The target is the tRNA-splicing endonuclease subunit Sen15 domain-containing protein from Phaffomycetaceae.

Target sequence: MSALHQVKQNLLFYSLWTDVKEVPLKEETVLSGIPKNHLLGDDEEEGNQGGVPAPIKPEFVLPIMLGEQLTPSRLSTVFEQLHSPKRLVAGVVNDDGTVVYYIVHNGIAKPKKN

Starting minibinder sequence: QKRRAFFIEAMPPGLNNVKSAKRALEIFLKLFGLDDLEVDFEELEDGRFKGAKKFEVEGYRIYAEFEYADDDDEEPVLGFRLEEEDDN

Predicted starting complex, target first:
């Protein structure tokens, strides 16, 4: 079973995302969808000033099988093809079929200690 | 041309406890081919672990900065900064 299929199934049936679609790129396919809840660190968990929750926005998900190599060049290429969103989610399929998720932010907070 | 950079952080299901956080770190290291390197992430005595470590892999600098605590600190940080190297 491909990482694309396994992550898509996990988003739909465990994480309960909606509007999950495949997004073909030049050398790989990613997913897009609307999360059930705000991702970690979104305004919904803090509330904005006044306590009005921000709407949940579509996110891209890069499916990765454990054992594949993720490189900064691969990330750059994916971001460019998606028209440089501020972030994407990486979904990594573990050996036991579970999916571990990471938020990948495009660009920076520069490390201050360098 | 500008230096490219990414900041990557584990999401909460991978940070719910020490075991999950260590697994998320292991997976991240494997994705970037760092699981063959000797890594100086040290565990603290009380079940916490933290570290800050600099790696250079494939022309990028990777800064691992993380802290997880098995106590009242419910907001662990497991994040990685990837920066394309300059020519100097």

All structures and binding effects described here are computed, not measured.

What happens when the binder takes R to L at position 4, F to M at 7 and A to P at 24?

Prediction: Computed binding goes down, so the starting design remains the parent sequence. On the binder's first strand, M7 keeps the contacts with target H105, and L4 reaches target P72. In the first helix, P24 adds packing against target V100. These gains leave the decline unexplained.

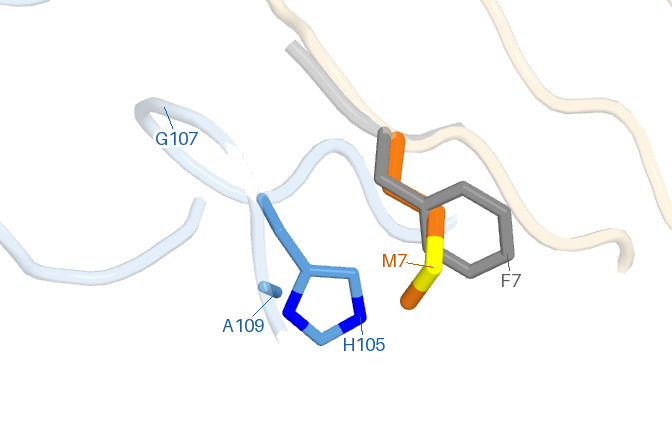
F to M at position 7 near target H105 and G107, with the old side chain gray, the new one orange and target residues blue. Only one of the repeated predictions is pictured each time, with dashes for its possible hydrogen bonds; the text counts only contacts that most of the models share.

How does a variant fare with A to I at position 5, Y to Q at 60 and E to N at 83?

Prediction: The set is predicted to be neutral and is not kept. Binder position 5 holds its backbone hydrogen bond to target G107 with either side chain. Binder Q60 only grazes target P72, where tyrosine packed, and position 83 has no stable target contact either way.

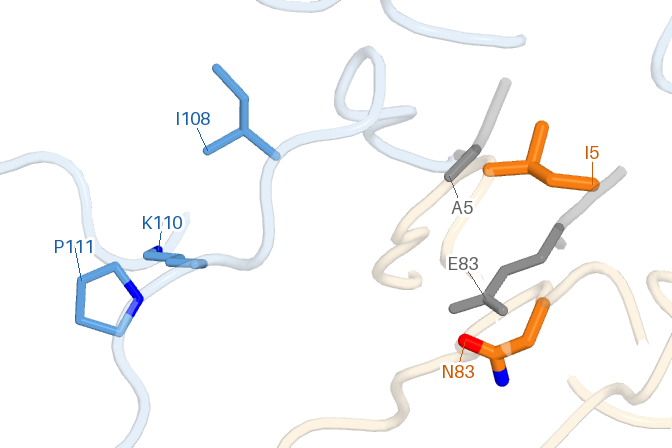
A to I at position 5 and E to N at 83, with target I108, K110 and P111.

What follows from I to W at position 27, F to N at 32 and R to T at 61?

Prediction: The modelled interaction gets much weaker, and no reliable bound structure emerges. In the parent sequence, helix residue I27 rests against target V92, V100 and Y102, and F32 against target L70 and T71. Added bulk or polarity may disrupt this largely hydrophobic fit.

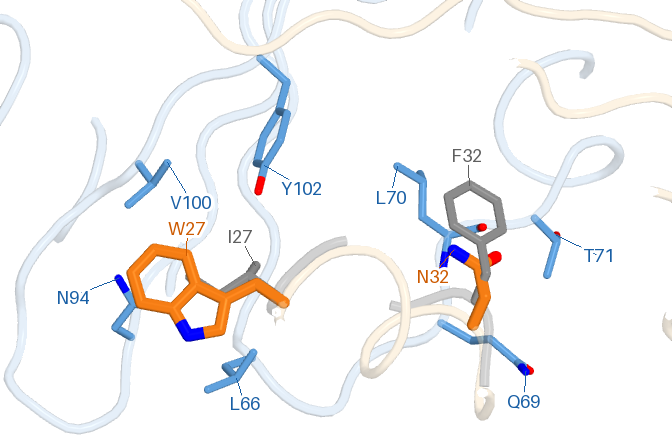
I to W at position 27 and F to N at 32, with target L70, T71, V100 and Y102.

What about F to V at position 7, A to V at 24 and Y to D at 63?

Prediction: Computed binding holds about level, and the parent sequence stays. Binder V7 still contacts target H105, and V24 adds packing with target V100 and Y102. The binder shifts, however, and its R23 loses a hydrogen bond to target N94, so gains and losses may cancel.

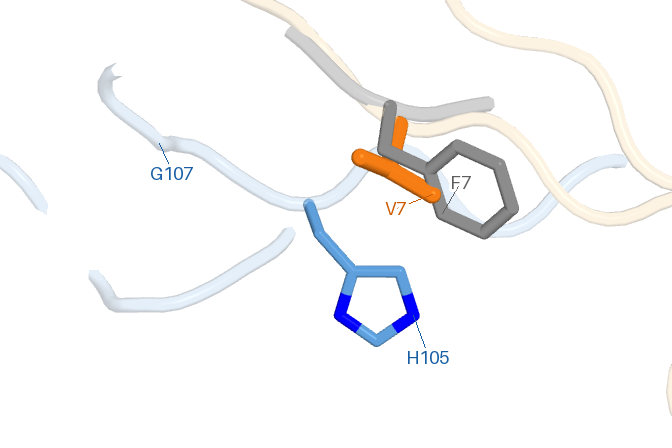
F to V at position 7, beside target H105 and G107.

What is the effect of R to E at position 4 with L to I at 31?

Prediction: The modelled interaction is essentially unchanged, and neither substitution is retained. Binder E4 gains a hydrogen bond to target S76. In the helix, I31 does what leucine did, packing against target L70 and V92 and bonding to the L70 backbone.

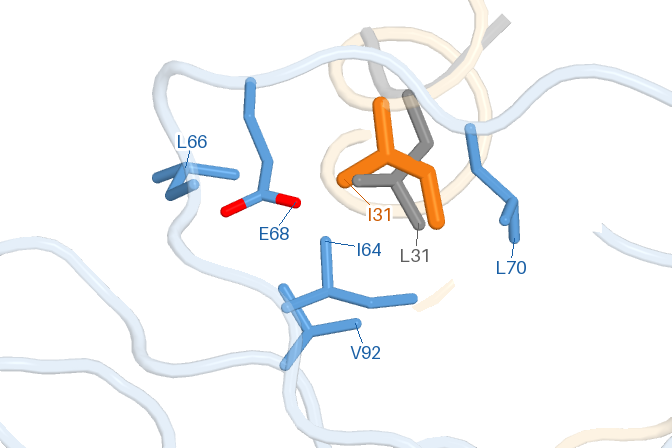
L to I at position 31, among target I64, L70 and V92.

What if L to I at position 31 comes with F to Y at 7?

Prediction: Computed binding goes up, and this variant becomes the parent sequence. Binder Y7 keeps target H105 and also reaches P111, while binder I31 adds target I64 to its hydrophobic neighbours. Since I31 brought no clear gain in the previous pairing, tyrosine is a plausible contributor, though it is not tested alone.

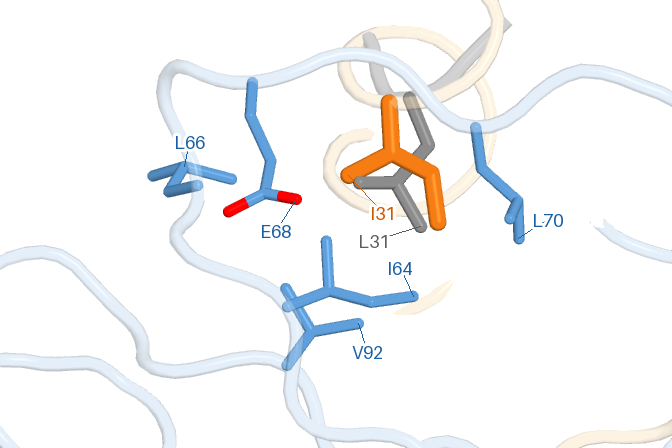
L to I at position 31, with target I64, L66, L70 and V92.

How does the binder respond to F to K at position 6, F to M at 32 and E to D at 75?

Prediction: The combination is predicted to be strongly deleterious. Binder F6 nestles among target P72, L75, S76, F79 and V104, whereas lysine only brushes this patch, which is probably too nonpolar for a charge. Neighbouring binder residues lose packing too, and M32 gives up target T71.

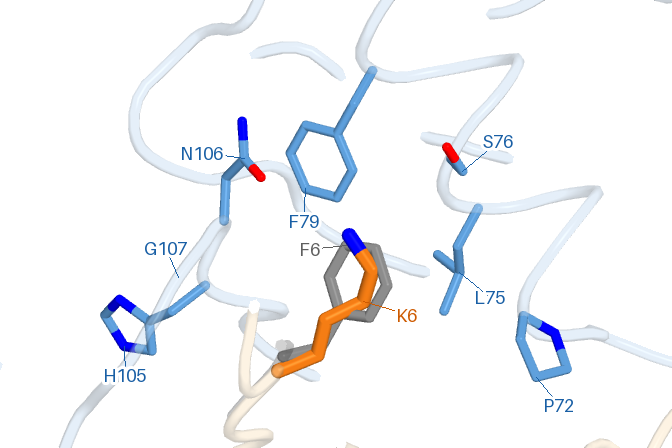
F to K at position 6, facing target P72, L75, S76 and F79.

What comes of K to A at position 30, Y to H at 60 and E to D at 75?

Prediction: Computed binding goes down sharply. Binder K30 lies against target L66, presumably through its long hydrocarbon stem, and alanine scarcely reaches it. Binder H60 loses tyrosine's packing with target P72. Either loss could matter; position 75 has no stable target contact before or after.

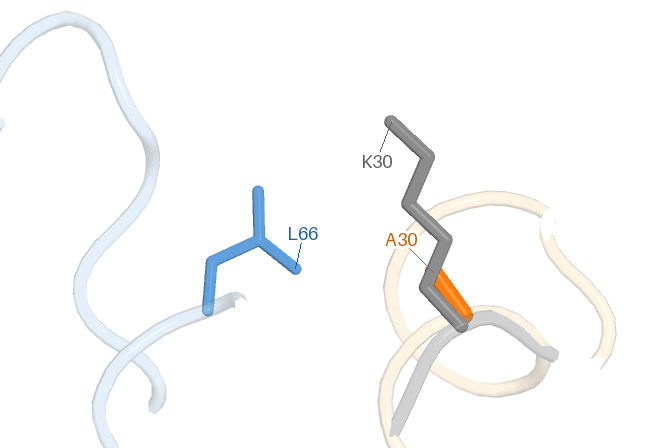
K to A at position 30, beside target L66.

What results from R to S at position 4, E to M at 9 and I to K at 31?

Prediction: The modelled interaction gets far weaker, and the binder cannot be placed with confidence. A likely cause is the charge introduced where binder I31 meets hydrophobic target I64, L70 and V92. Methionine also cannot reproduce binder E9's side-chain hydrogen bond to target H105.

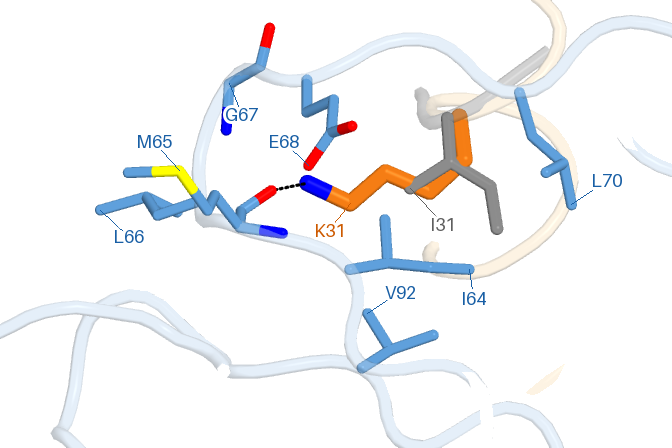
I to K at position 31, among target I64, L70 and V92.

How do R to P at position 4, I to H at 27 and E to S at 58 play out?

Prediction: A large drop in computed binding leaves no trustworthy bound structure. Polar histidine may suit target L66, V92, V100 and Y102 poorly. Proline could also distort the binder's first strand, and serine may be too short to replace binder E58 against target T71 and S73.

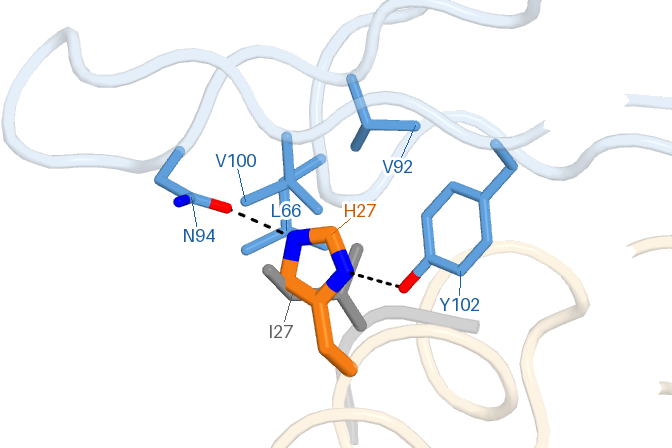
I to H at position 27, with target L66, V92, V100 and Y102.

What happens with A to R at position 10, R to L at 23 and L to A at 82?

Prediction: These substitutions are predicted to be deleterious together. Small binder A10 fits against target Y102, which arginine hardly contacts, perhaps for lack of room. Binder L23 cannot supply the hydrogen bond to target N94, and A82 loses a faint contact with target P72.

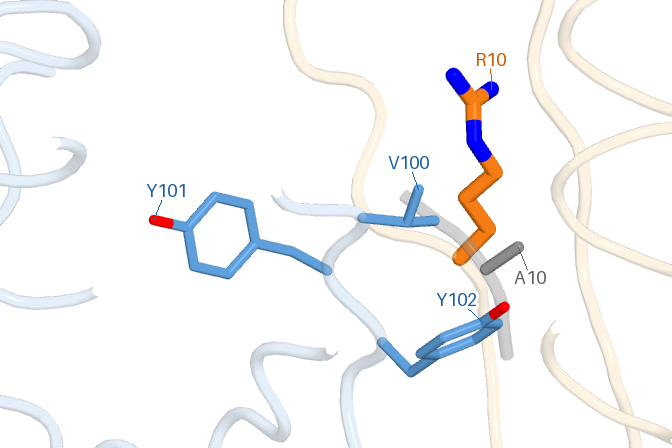
A to R at position 10, near target V100, Y101 and Y102.

What about G to F at position 14, K to R at 30 and F to L at 32?

Prediction: The modelled interaction gets stronger, and all three enter the parent sequence. Binder loop residue F14 covers target V100, where glycine made no lasting contact. Binder R30 keeps target L66 and adds a salt bridge to D95. Binder L32 trades packing with target L70 and T71 for a backbone hydrogen bond to Q69. The added nonpolar contact and charge pairing may both help.

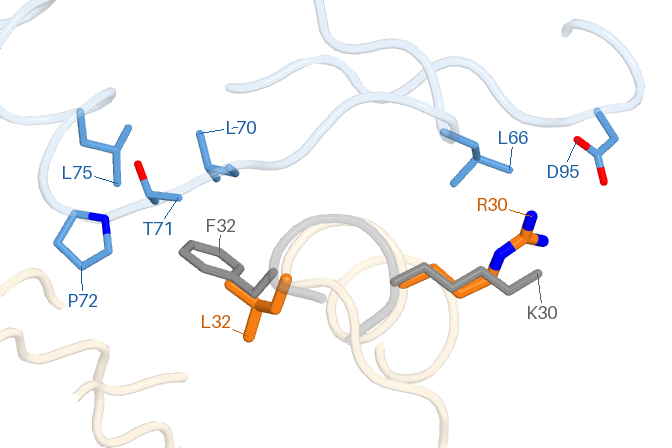
F to L at position 32 and K to R at 30, with target L66, L70, T71 and D95.

What is the effect of E to D at position 9 with F to L at 80?

Prediction: Computed binding goes down. Binder D9 preserves glutamate's contacts with target L40, I103 and H105. On the binder's fifth strand, L80 no longer reaches target Y102, which suggests that the lost aromatic packing is the costlier change.

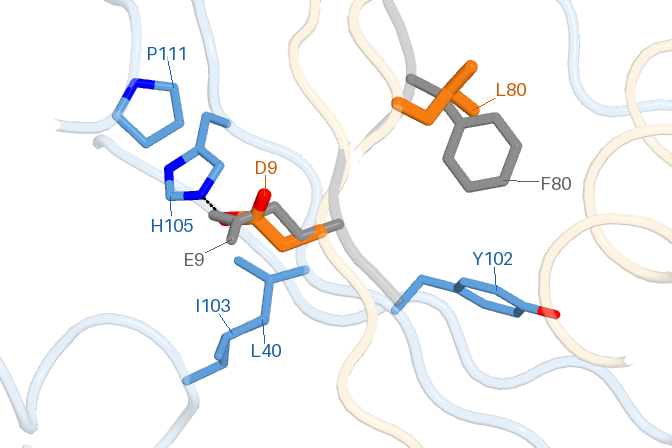
E to D at position 9 and F to L at 80, with target L40, Y102, I103 and H105.

How does a variant fare with E to R at position 9, F to L at 28 and D to E at 70?

Prediction: Little changes in the modelled interaction, so the parent sequence stands. Binder R9 keeps the backbone bond to target I103 but loses L40 and H105. Binder L28 contacts target Y102 as phenylalanine did. A new salt bridge from binder R4 to target E80 may offset the losses.

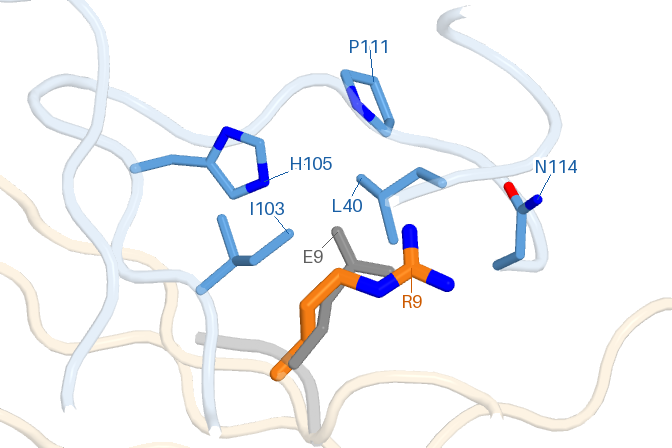
E to R at position 9, near target L40, I103 and H105.

What follows from A to Y at position 5, Y to F at 7 and L to W at 32?

Prediction: The modelled interaction gets weaker. Binder positions 5 and 7 both lose target I108, and position 7 also loses its backbone bond to target G107. Binder W32 spreads over target L70, T71, P72 and L75, but its neighbour I31 stops packing against L70, possibly through crowding.

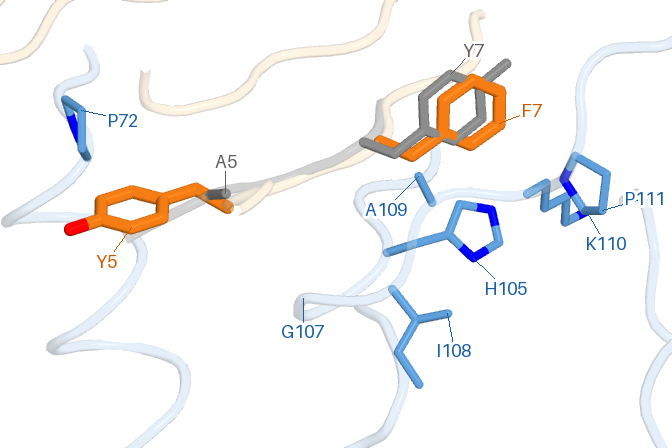
Y to F at position 7 and A to Y at 5, with target H105, G107, I108 and K110.

What if E to R at position 9 comes with M to L at 11 and V to E at 77?

Prediction: The set is predicted to be beneficial and is carried forward. Here binder R9 keeps target L40 and forms a salt bridge with D42. Binder L11 exchanges target Y102 for L39 while holding Y101 and I103, and binder E77 just brushes target K110. R9 also appeared in a neutral variant, so any benefit from it seems to depend on its surroundings.

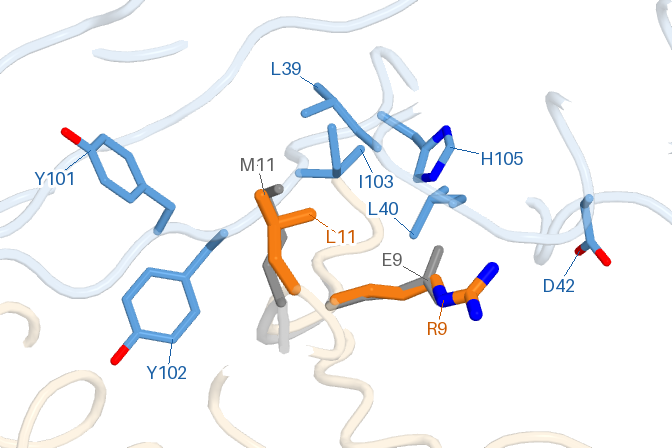
M to L at position 11 and E to R at 9, with target L39, L40, D42, Y101 and I103.

What comes of L to Y at position 32 with F to H at 80?

Prediction: Computed binding goes down steeply. Binder Y32 gains contacts with target L70 and P72, but binder H80 loses target Y102. The binder shifts, and its R23 loses a hydrogen bond to target T98. The result echoes earlier declines with W32 and L80, so either substitution may contribute.

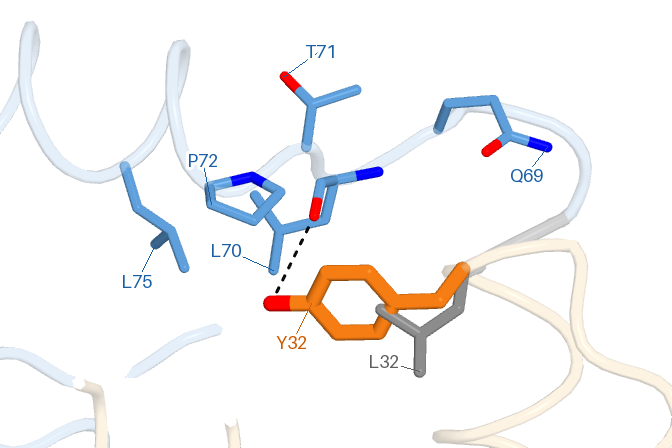
L to Y at position 32, beside target Q69, L70 and P72.

The best design overall carries Y7, R9, L11, F14, R30, I31, L32 and E77. Its predicted binding is far stronger than that of the starting design, and its interface is modelled with confidence.

Final sequence: QKRRAFYIRALPPFLNNVKSAKRALEIFLRILGLDDLEVDFEELEDGRFKGAKKFEVEGYRIYAEFEYADDDDEEPELGFRLEEEDDN

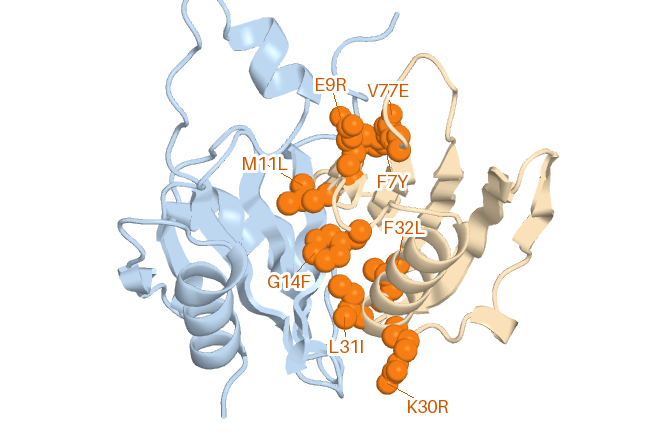
The whole final complex, with the target pale blue, the binder pale orange and side chains that differ from the start as orange spheres.

The predictions favor a binder whose positions 5, 7, 9 and 11 pair through their backbones with target G107, H105, I103 and Y101. Along this stretch, they favor phenylalanine at 6 for the patch around target L75 and F79, tyrosine at 7 against target H105 and P111, and a small residue at 10. Binder R9 and L11 together suit target L39, L40 and D42, while F14 covers target V99 to Y101.

On the binder's helix, the preference is for isoleucine at 27 and isoleucine or leucine at 31, both facing the hydrophobic surface around target V92. A long side chain at 30 reaches target L66, and leucine suits 32. Binder F80 supplies an aromatic partner for target Y102.

Because the substitutions come in groups, these individual preferences are inferences. With that caution, the predictions argue against lysine at binder positions 6 or 31, bulky or polar rings at 27, alanine at 30, tryptophan or tyrosine at 32, and replacing F80. Extra contacts alone do not ensure stronger computed binding.